# Binding the strand edge of a bacterial OsmC-like protein

The target is an OsmC-like protein from bacteria.

Target sequence: MGKFSNIGDEPAGLLGTDTGMSPTEYIMQALAGCYTATLTMMAAEKGIDLDGIELDLNFDIDLNGFLGLNSTVRKGAKSIRVDVHLTSKTASREELEALVSEMKNTSPIHDTLANPVEMITRLV

The site is the edge of a β-strand and the helices beside it. A 63-residue minibinder pairs its first strand with that edge and rests its first helix against a nearby hydrophobic patch.

Starting binder: GKKVKLNLNLNVEDVDLESEEVQRLLLAYGDILFGDIDSEDSDEEKLKKVKKLIKDKQKEQSQ

Computed backbone of the complex, before any changes:
């Protein structure tokens, strides 16, 4: 299971939490939370009984870009890959696959991360 | 409710960890990726921890 867990703390005031997550981990947590909520909502609407949700999130980044050592490499993630494991005593594999596909079409955080977003930042 | 489990994985590409420029940049910006290292550690101790984490992750990725 070579899982990356939180290896240090963010300052308590950065996001108003005392969880020890880095800013990058908060991005993954936001996506995971959105996916979980979306799956729960859609499963309920379809009458699908989910007993468990496990998400393995992988944030792939090139330190040469992140650290500014190579200007042709982006600073942000190259990809975010998510493996979705669903446990259900009653749903077929096909129903679970359809649920995951619809989740990606429904999740606002998925859409926000998967497509360009206009960023407006100013000093006030 | 249902049971929910989340596993968060940071995967990194190779860099020259012996480069002084890389080491300086990791000390300055590494918290964004790896989180805050113990604030009482010296820069040398923090760098040792970060280098170990990067090397461990790279070994996992190569398998």
């Amino acid at each position: 299971m070579g899982k990356f867990s939180n290896i240090g703390d963010e300052p308590a005031g950065l996001l108003g939490t005392d969880t020890g997550m880095s800013p990058t981990e908060y991005i993954m947590q936001a996506l995971a939370g959105c996916y979980t909520a979306t799956l729960t909502m859609m499963a309920a609407e379809k009458g699908i009984d989910l007993d468990g949700i496990e998400l393995d999130l992988n944030f792939d980044i090139d330190l040469n870009g992140f650290l500014g050592l190579n200007s042709t490499v982006r600073k942000g993630a190259k990809s975010i890959r998510v493996d979705v494991h669903l446990t259900s005593k009653t749903a077929s594999r096909e129903e679970l696959e359809a649920l995951v596909s619809e989740m990606k079409n429904t999740s606002p955080i998925h859409d926000t991360l998967a497509n360009p977003v206009e960023m407006i930042t100013r000093l006030v | 409710g249902k049971k929910v489990k989340l596993n968060l994985n940071l995967n990194v590409e190779d860099v020259d960890l012996e480069s002084e420029e890389v080491q300086r940049l990791l000390l300055a910006y590494g918290d964004i990726l790896f989180g805050d290292i113990d604030s009482e550690d010296s820069d040398e101790e923090k760098l040792k921890k970060v280098k170990k984490l990067i090397k461990d992750k790279q070994k996992e990725q190569s398998q």

All structures and binding effects described here are computed predictions, with no experimental measurement behind them. Mutations always refer to the binder.

## The paired strand and the hydrophobic patch

The first trial is K2V+Y29I+D31H+E60K. Binder Lys2 touches target Leu50, Tyr29 rests on target Phe66, Asp31 grazes target Ser22 and Pro23, and Glu60 has no lasting partner. The set is predicted to improve binding and becomes the current lead. Val2 adds target Gly52 and Ile53, while Ile29 adds target Leu67. Broader nonpolar contact may help, though no mutation can be credited alone.

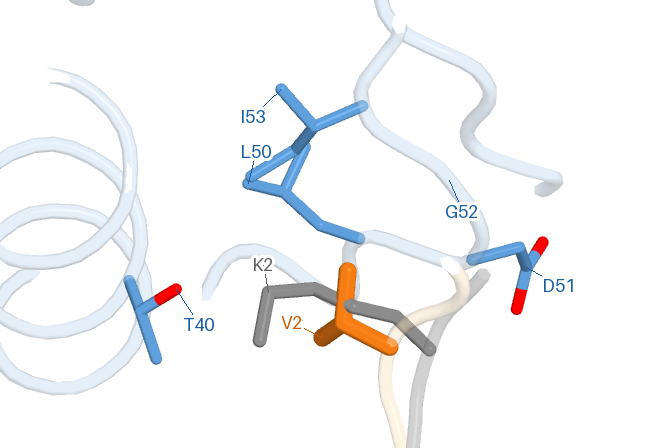
K2V near target Leu50, Gly52 and Ile53, with the old side chain gray, the new one orange and target residues blue. Only one of the repeated predictions is pictured each time, with dashes for its possible hydrogen bonds; some don't hold up in repeat predictions, and the text doesn't count them.

In N9S+L10V+E21V+L26K, binder Asn9 and Leu10 lie along target Leu57 to Phe59, while Glu21 and Leu26 touch target Leu69 and Leu67, respectively. The combination is predicted to be severely damaging, and no reliable bound arrangement emerges. Smaller strand residues or a charge beside Leu67 could be responsible.

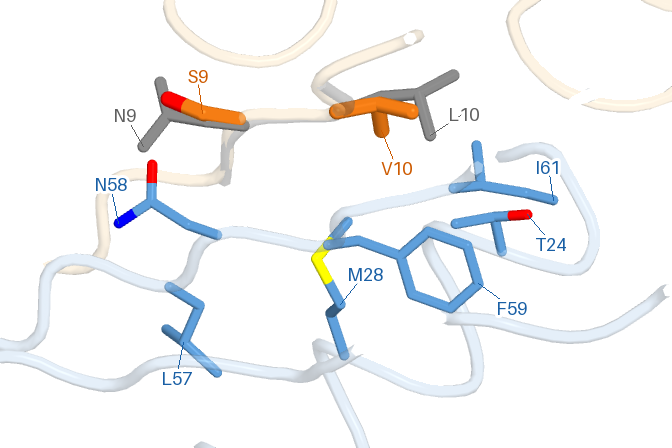
N9S and L10V near target Met28, Asn58 and Phe59.

K3L alters a residue that forms backbone hydrogen bonds with target Asp51 and Ile53. Predicted binding is essentially unchanged. Leucine keeps these bonds, which do not require a particular side chain.

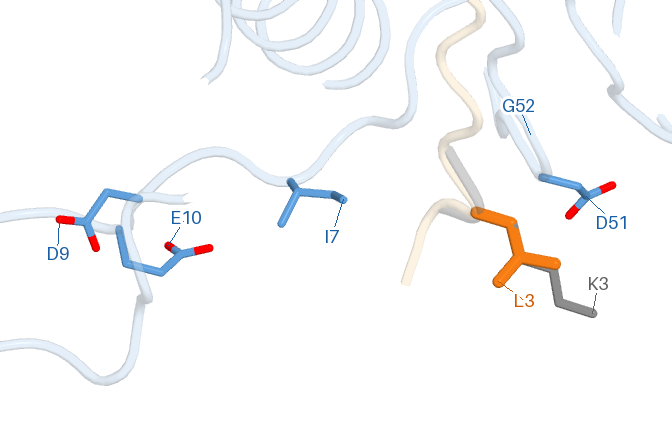
K3L near target Asp51 and Gly52.

N7R replaces an asparagine that hydrogen-bonds to target Glu54 and Asp56. The mutation is predicted to be tolerated but brings no gain, so it is not kept. The binder shifts, and Arg7 preserves the backbone pairing while forming a salt bridge with Asp56, apparently an even trade of polar contacts.

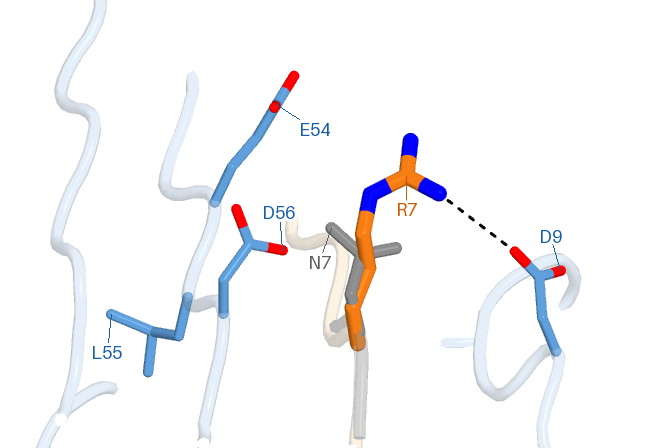
N7R beside target Glu54 and Asp56.

L6P puts proline in place of a leucine lying against target Ala32 and Leu55. It is predicted to improve binding greatly, giving a new lead. The strand slides by two residues, so binder Gly1 takes over the pairing with target Asp51 and Ile53. Pro6 meets target Glu25 and Met28, and Val2 moves to target Thr36. Proline lacks a backbone NH and often disrupts strands, but here it may favor a better-fitting register.

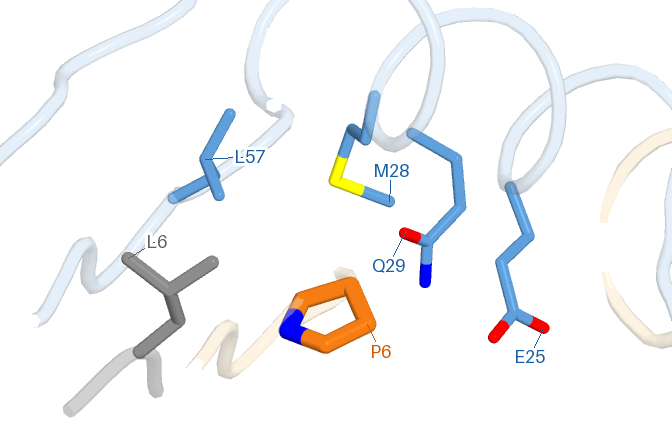
L6P near target Glu25 and Met28, with the old binder laid onto the new pose.

With V2E, the valine now touching target Thr36 becomes acidic. The predicted effect is neutral. Glu2 keeps the contact, suggesting that this spot is exposed enough to accept a charge.

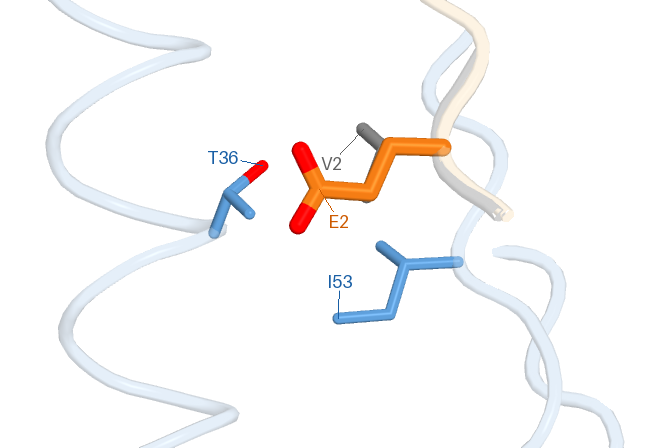
V2E near target Thr36 and Ile53.

## The helix face

L33A shortens a leucine that contacts target Ile61 and Phe66 and bonds through its backbone to target Ser22. This is predicted to impair binding sharply. Ala33 retains Phe66 and Ser22 and adds a backbone bond to target Thr24, but loses Ile61, which binder Leu8 and Leu10 now touch. A methyl group probably leaves this hydrophobic junction underfilled.

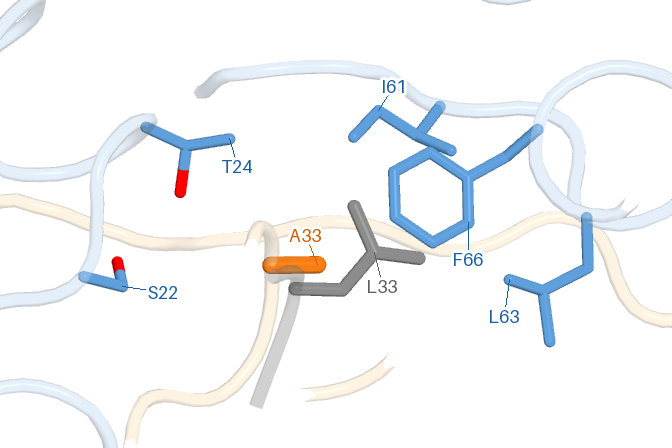
L33A among target Ser22, Ile61 and Phe66.

E21S removes a glutamate lying against target Leu69. The design is predicted to bind about as well as the current lead. Ser21 has no persistent target contact, so the original one seems dispensable.

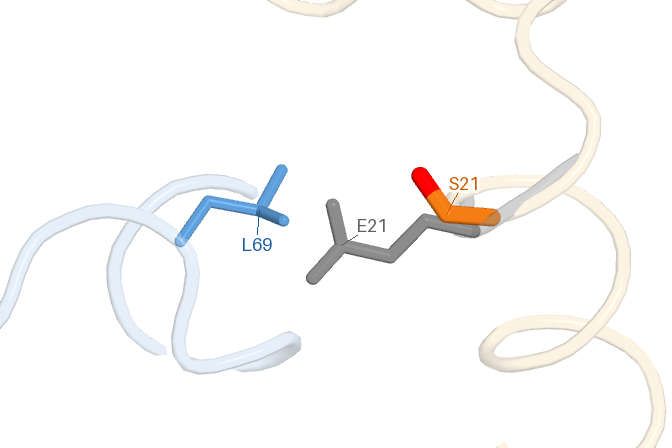
E21S near target Leu69.

The next trial is E21D+L26D+F34L. Binder Glu21 touches target Leu69, Leu26 covers target Leu67, and Phe34 only brushes target Ser22. Predicted binding suffers heavily, and the binder cannot be placed with confidence. As in the trial containing L26K, a charge replaces the leucine facing Leu67. That is a plausible cause, although neither trial isolates it.

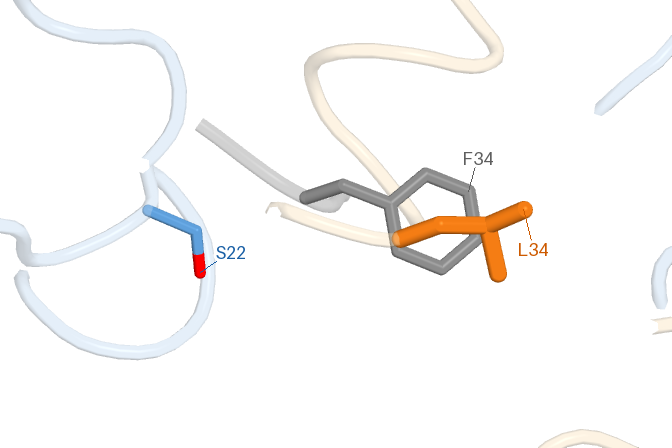
F34L near target Ser22.

## The periphery and the helix junction

Q23E+G30S+Q58A changes binder residues that have no regular contact with the target. The trio is predicted to be advantageous and is carried forward. The replacements also stay clear of the target, while contact with target Ile61 passes from binder Leu33 to Leu10. The contacts do not explain the gain, though replacing a helical glycine might steady the fold.

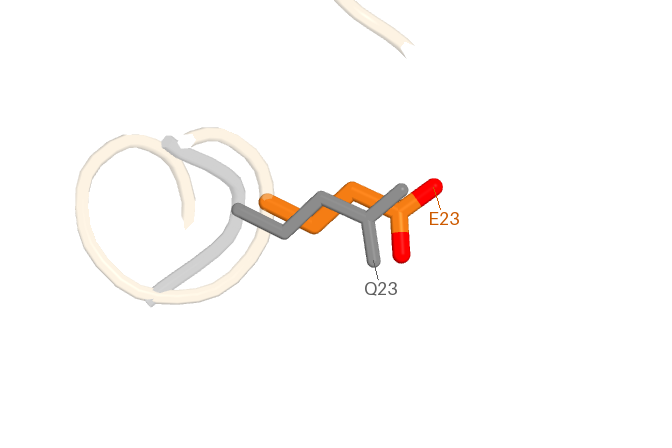
Q23E, with no target residue close enough to be drawn.

In I29W+L33F+F34G, binder Ile29 spans target Phe66 and Leu67, Leu33 meets target Phe66 and Ser22, and Phe34 skims Ser22. A large loss of binding is predicted. Phe33 reaches target Leu63, but Trp29 loses Leu67, and binder Ile32 gives up its backbone bonds to target Thr24. The larger rings may crowd the junction, and glycine may loosen the helix.

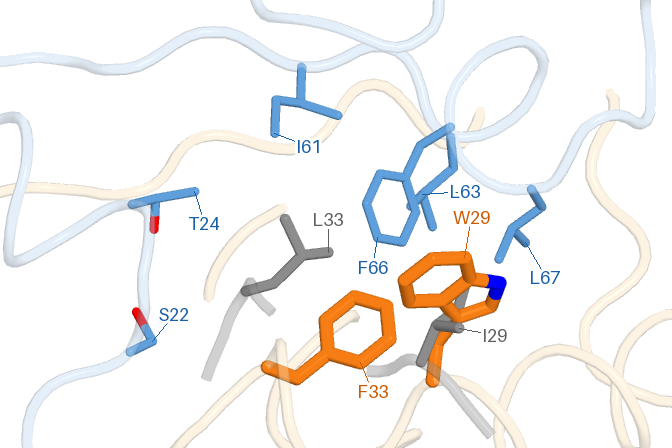
L33F and I29W near target Leu63, Phe66 and Leu67.

V2L+P6R+V15A+E21R follows. Binder Val2 touches target Thr36, Pro6 sits against target Glu25 and Met28, and Val15 contacts target Leu69, which Glu21 just grazes. Together the mutations are predicted to impair binding. Leu2 adds target Ile53, Arg6 hydrogen-bonds to target Gln29, Ala15 loses Leu69, and Arg21 remains marginal. The new contacts may not compensate for losing proline's rigidity or valine's packing.

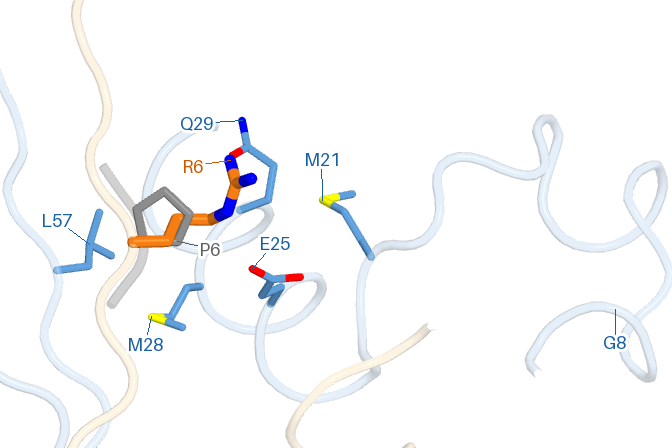
P6R near target Glu25, Met28 and Gln29.

For L10F+I29V+A58K, the starting contacts are binder Leu10 with target Ile61 and Leu63, and Ile29 with target Phe66 and Leu67. Ala58 has none. This set is predicted to be damaging. Phe10 keeps the same partners and Lys58 finds none, while Val29 falls short of Leu67. Tyrosine and tryptophan also miss Leu67, hinting that isoleucine's shape suits this spot.

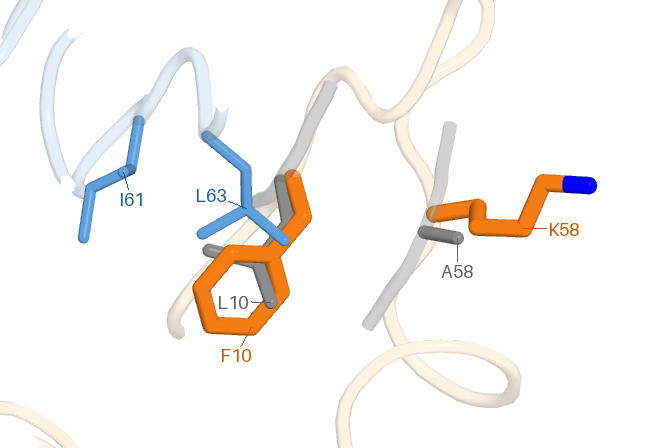
L10F and A58K, with target Ile61 and Leu63.

## The tip and outer face of the strand

G1R+F34L+D36S involves binder Gly1, paired with target Asp51 and Ile53, along with Phe34 and Asp36, which lightly touch target Ser22 and Thr19, respectively. The prediction is weaker binding. Arg1 loses the backbone bond to Asp51, Leu34 and Ser36 remain peripheral, and binder Ile32 loses a bond to target Thr24. Either lost bond could contribute.

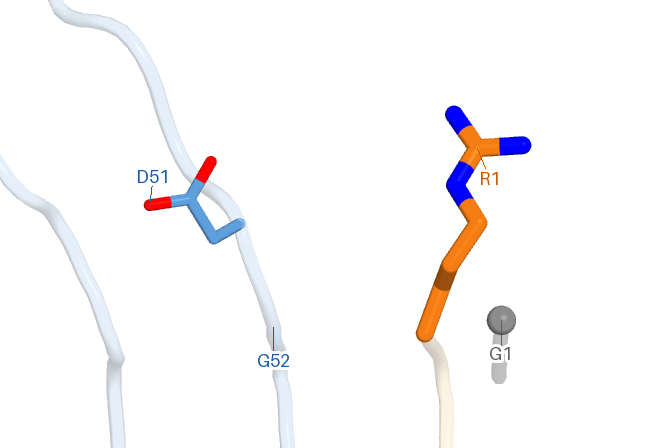
G1R near target Asp51 and Gly52.

V2K returns lysine to the position touching target Thr36. It is predicted to be tolerated, with no advantage. Lys2 keeps that contact, as glutamate does, so charge seems to matter little here in the shifted register.

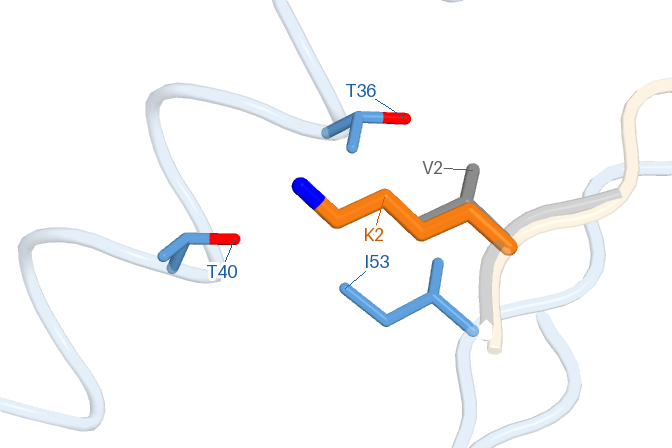
V2K near target Thr36, Thr40 and Ile53.

V4N makes the valine against target Ala32 polar. Predicted binding stays level. Asn4 retains Ala32 and hydrogen-bonds to target Gln29, which may offset the cost of placing an amide there.

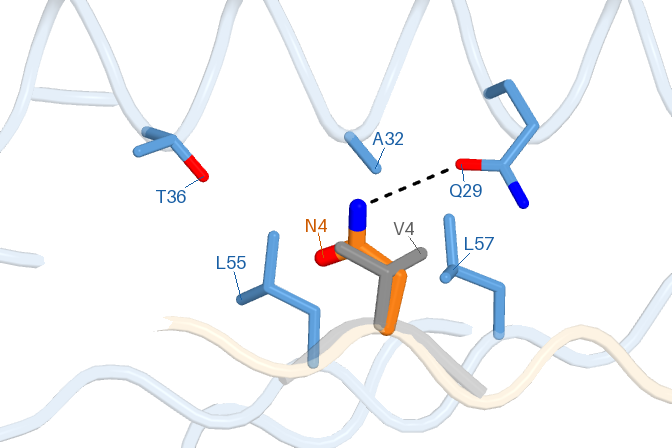
V4N near target Gln29 and Ala32.

In K5Q+D14A+H31R, binder Lys5 forms a salt bridge with target Glu54. Asp14 brushes target Asn64, and His31 lies loosely by target Ser22 and Pro23. The mutations are predicted to impair binding. Gln5 keeps its backbone pairing but loses the salt bridge, the other replacements stay marginal, and binder Ile32 loses a bond to target Thr24. The missing charge pair is a likely, though untested, contributor.

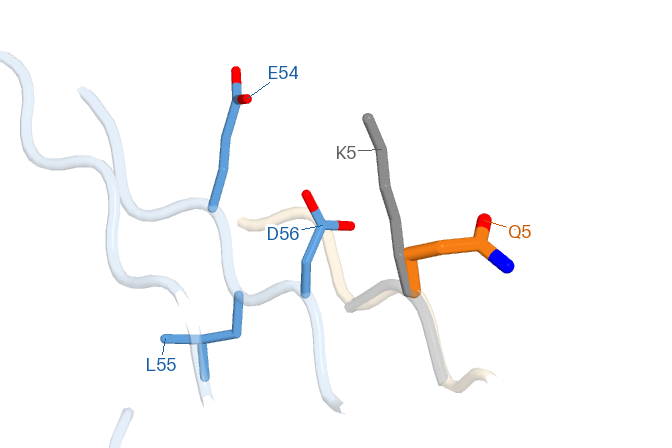
K5Q beside target Glu54 and Asp56.

## What the site favors

The best design carries K2V+L6P+Q23E+Y29I+G30S+D31H+Q58A+E60K. It has a confidently modelled interface and is predicted to bind far better than the starting binder.

Final binder: GVKVKPNLNLNVEDVDLESEEVERLLLAISHILFGDIDSEDSDEEKLKKVKKLIKDKAKKQSQ

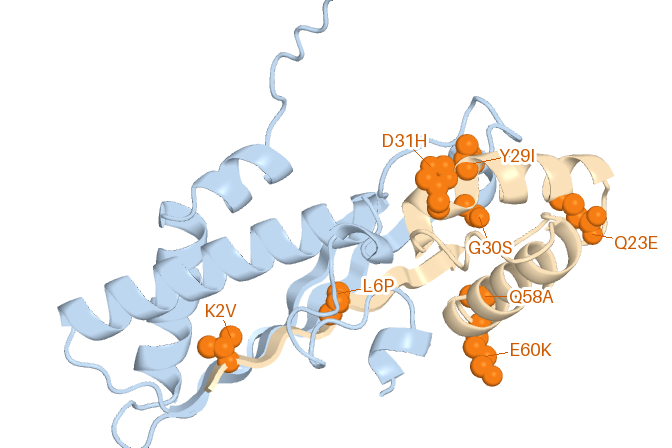
The final complex, with the target pale blue, the binder pale orange and side chains that differ from the start as orange spheres.

The predictions favor a binder strand whose odd-numbered residues from 1 to 11 pair with the target backbone from Asp51 to Leu63. Proline at binder position 6, against target Met28, gives the clearest single gain. Gly1 and a positive Lys5 opposite target Glu54 appear worth keeping, though their replacements come only in groups. Position 2 accepts valine or either charge, position 4 accepts asparagine, and position 21 accepts serine.

Around target Ile61, Leu63, Phe66 and Leu67, the models prefer medium-sized aliphatic side chains at binder Leu10, Leu26, Ile29 and Leu33, with the Ile32 backbone bonded to target Thr24. They argue most directly against shrinking Leu33 to alanine. Combined mutations also caution against a charge at 26, valine at 29, and aromatic rings at 10, 29 or 33.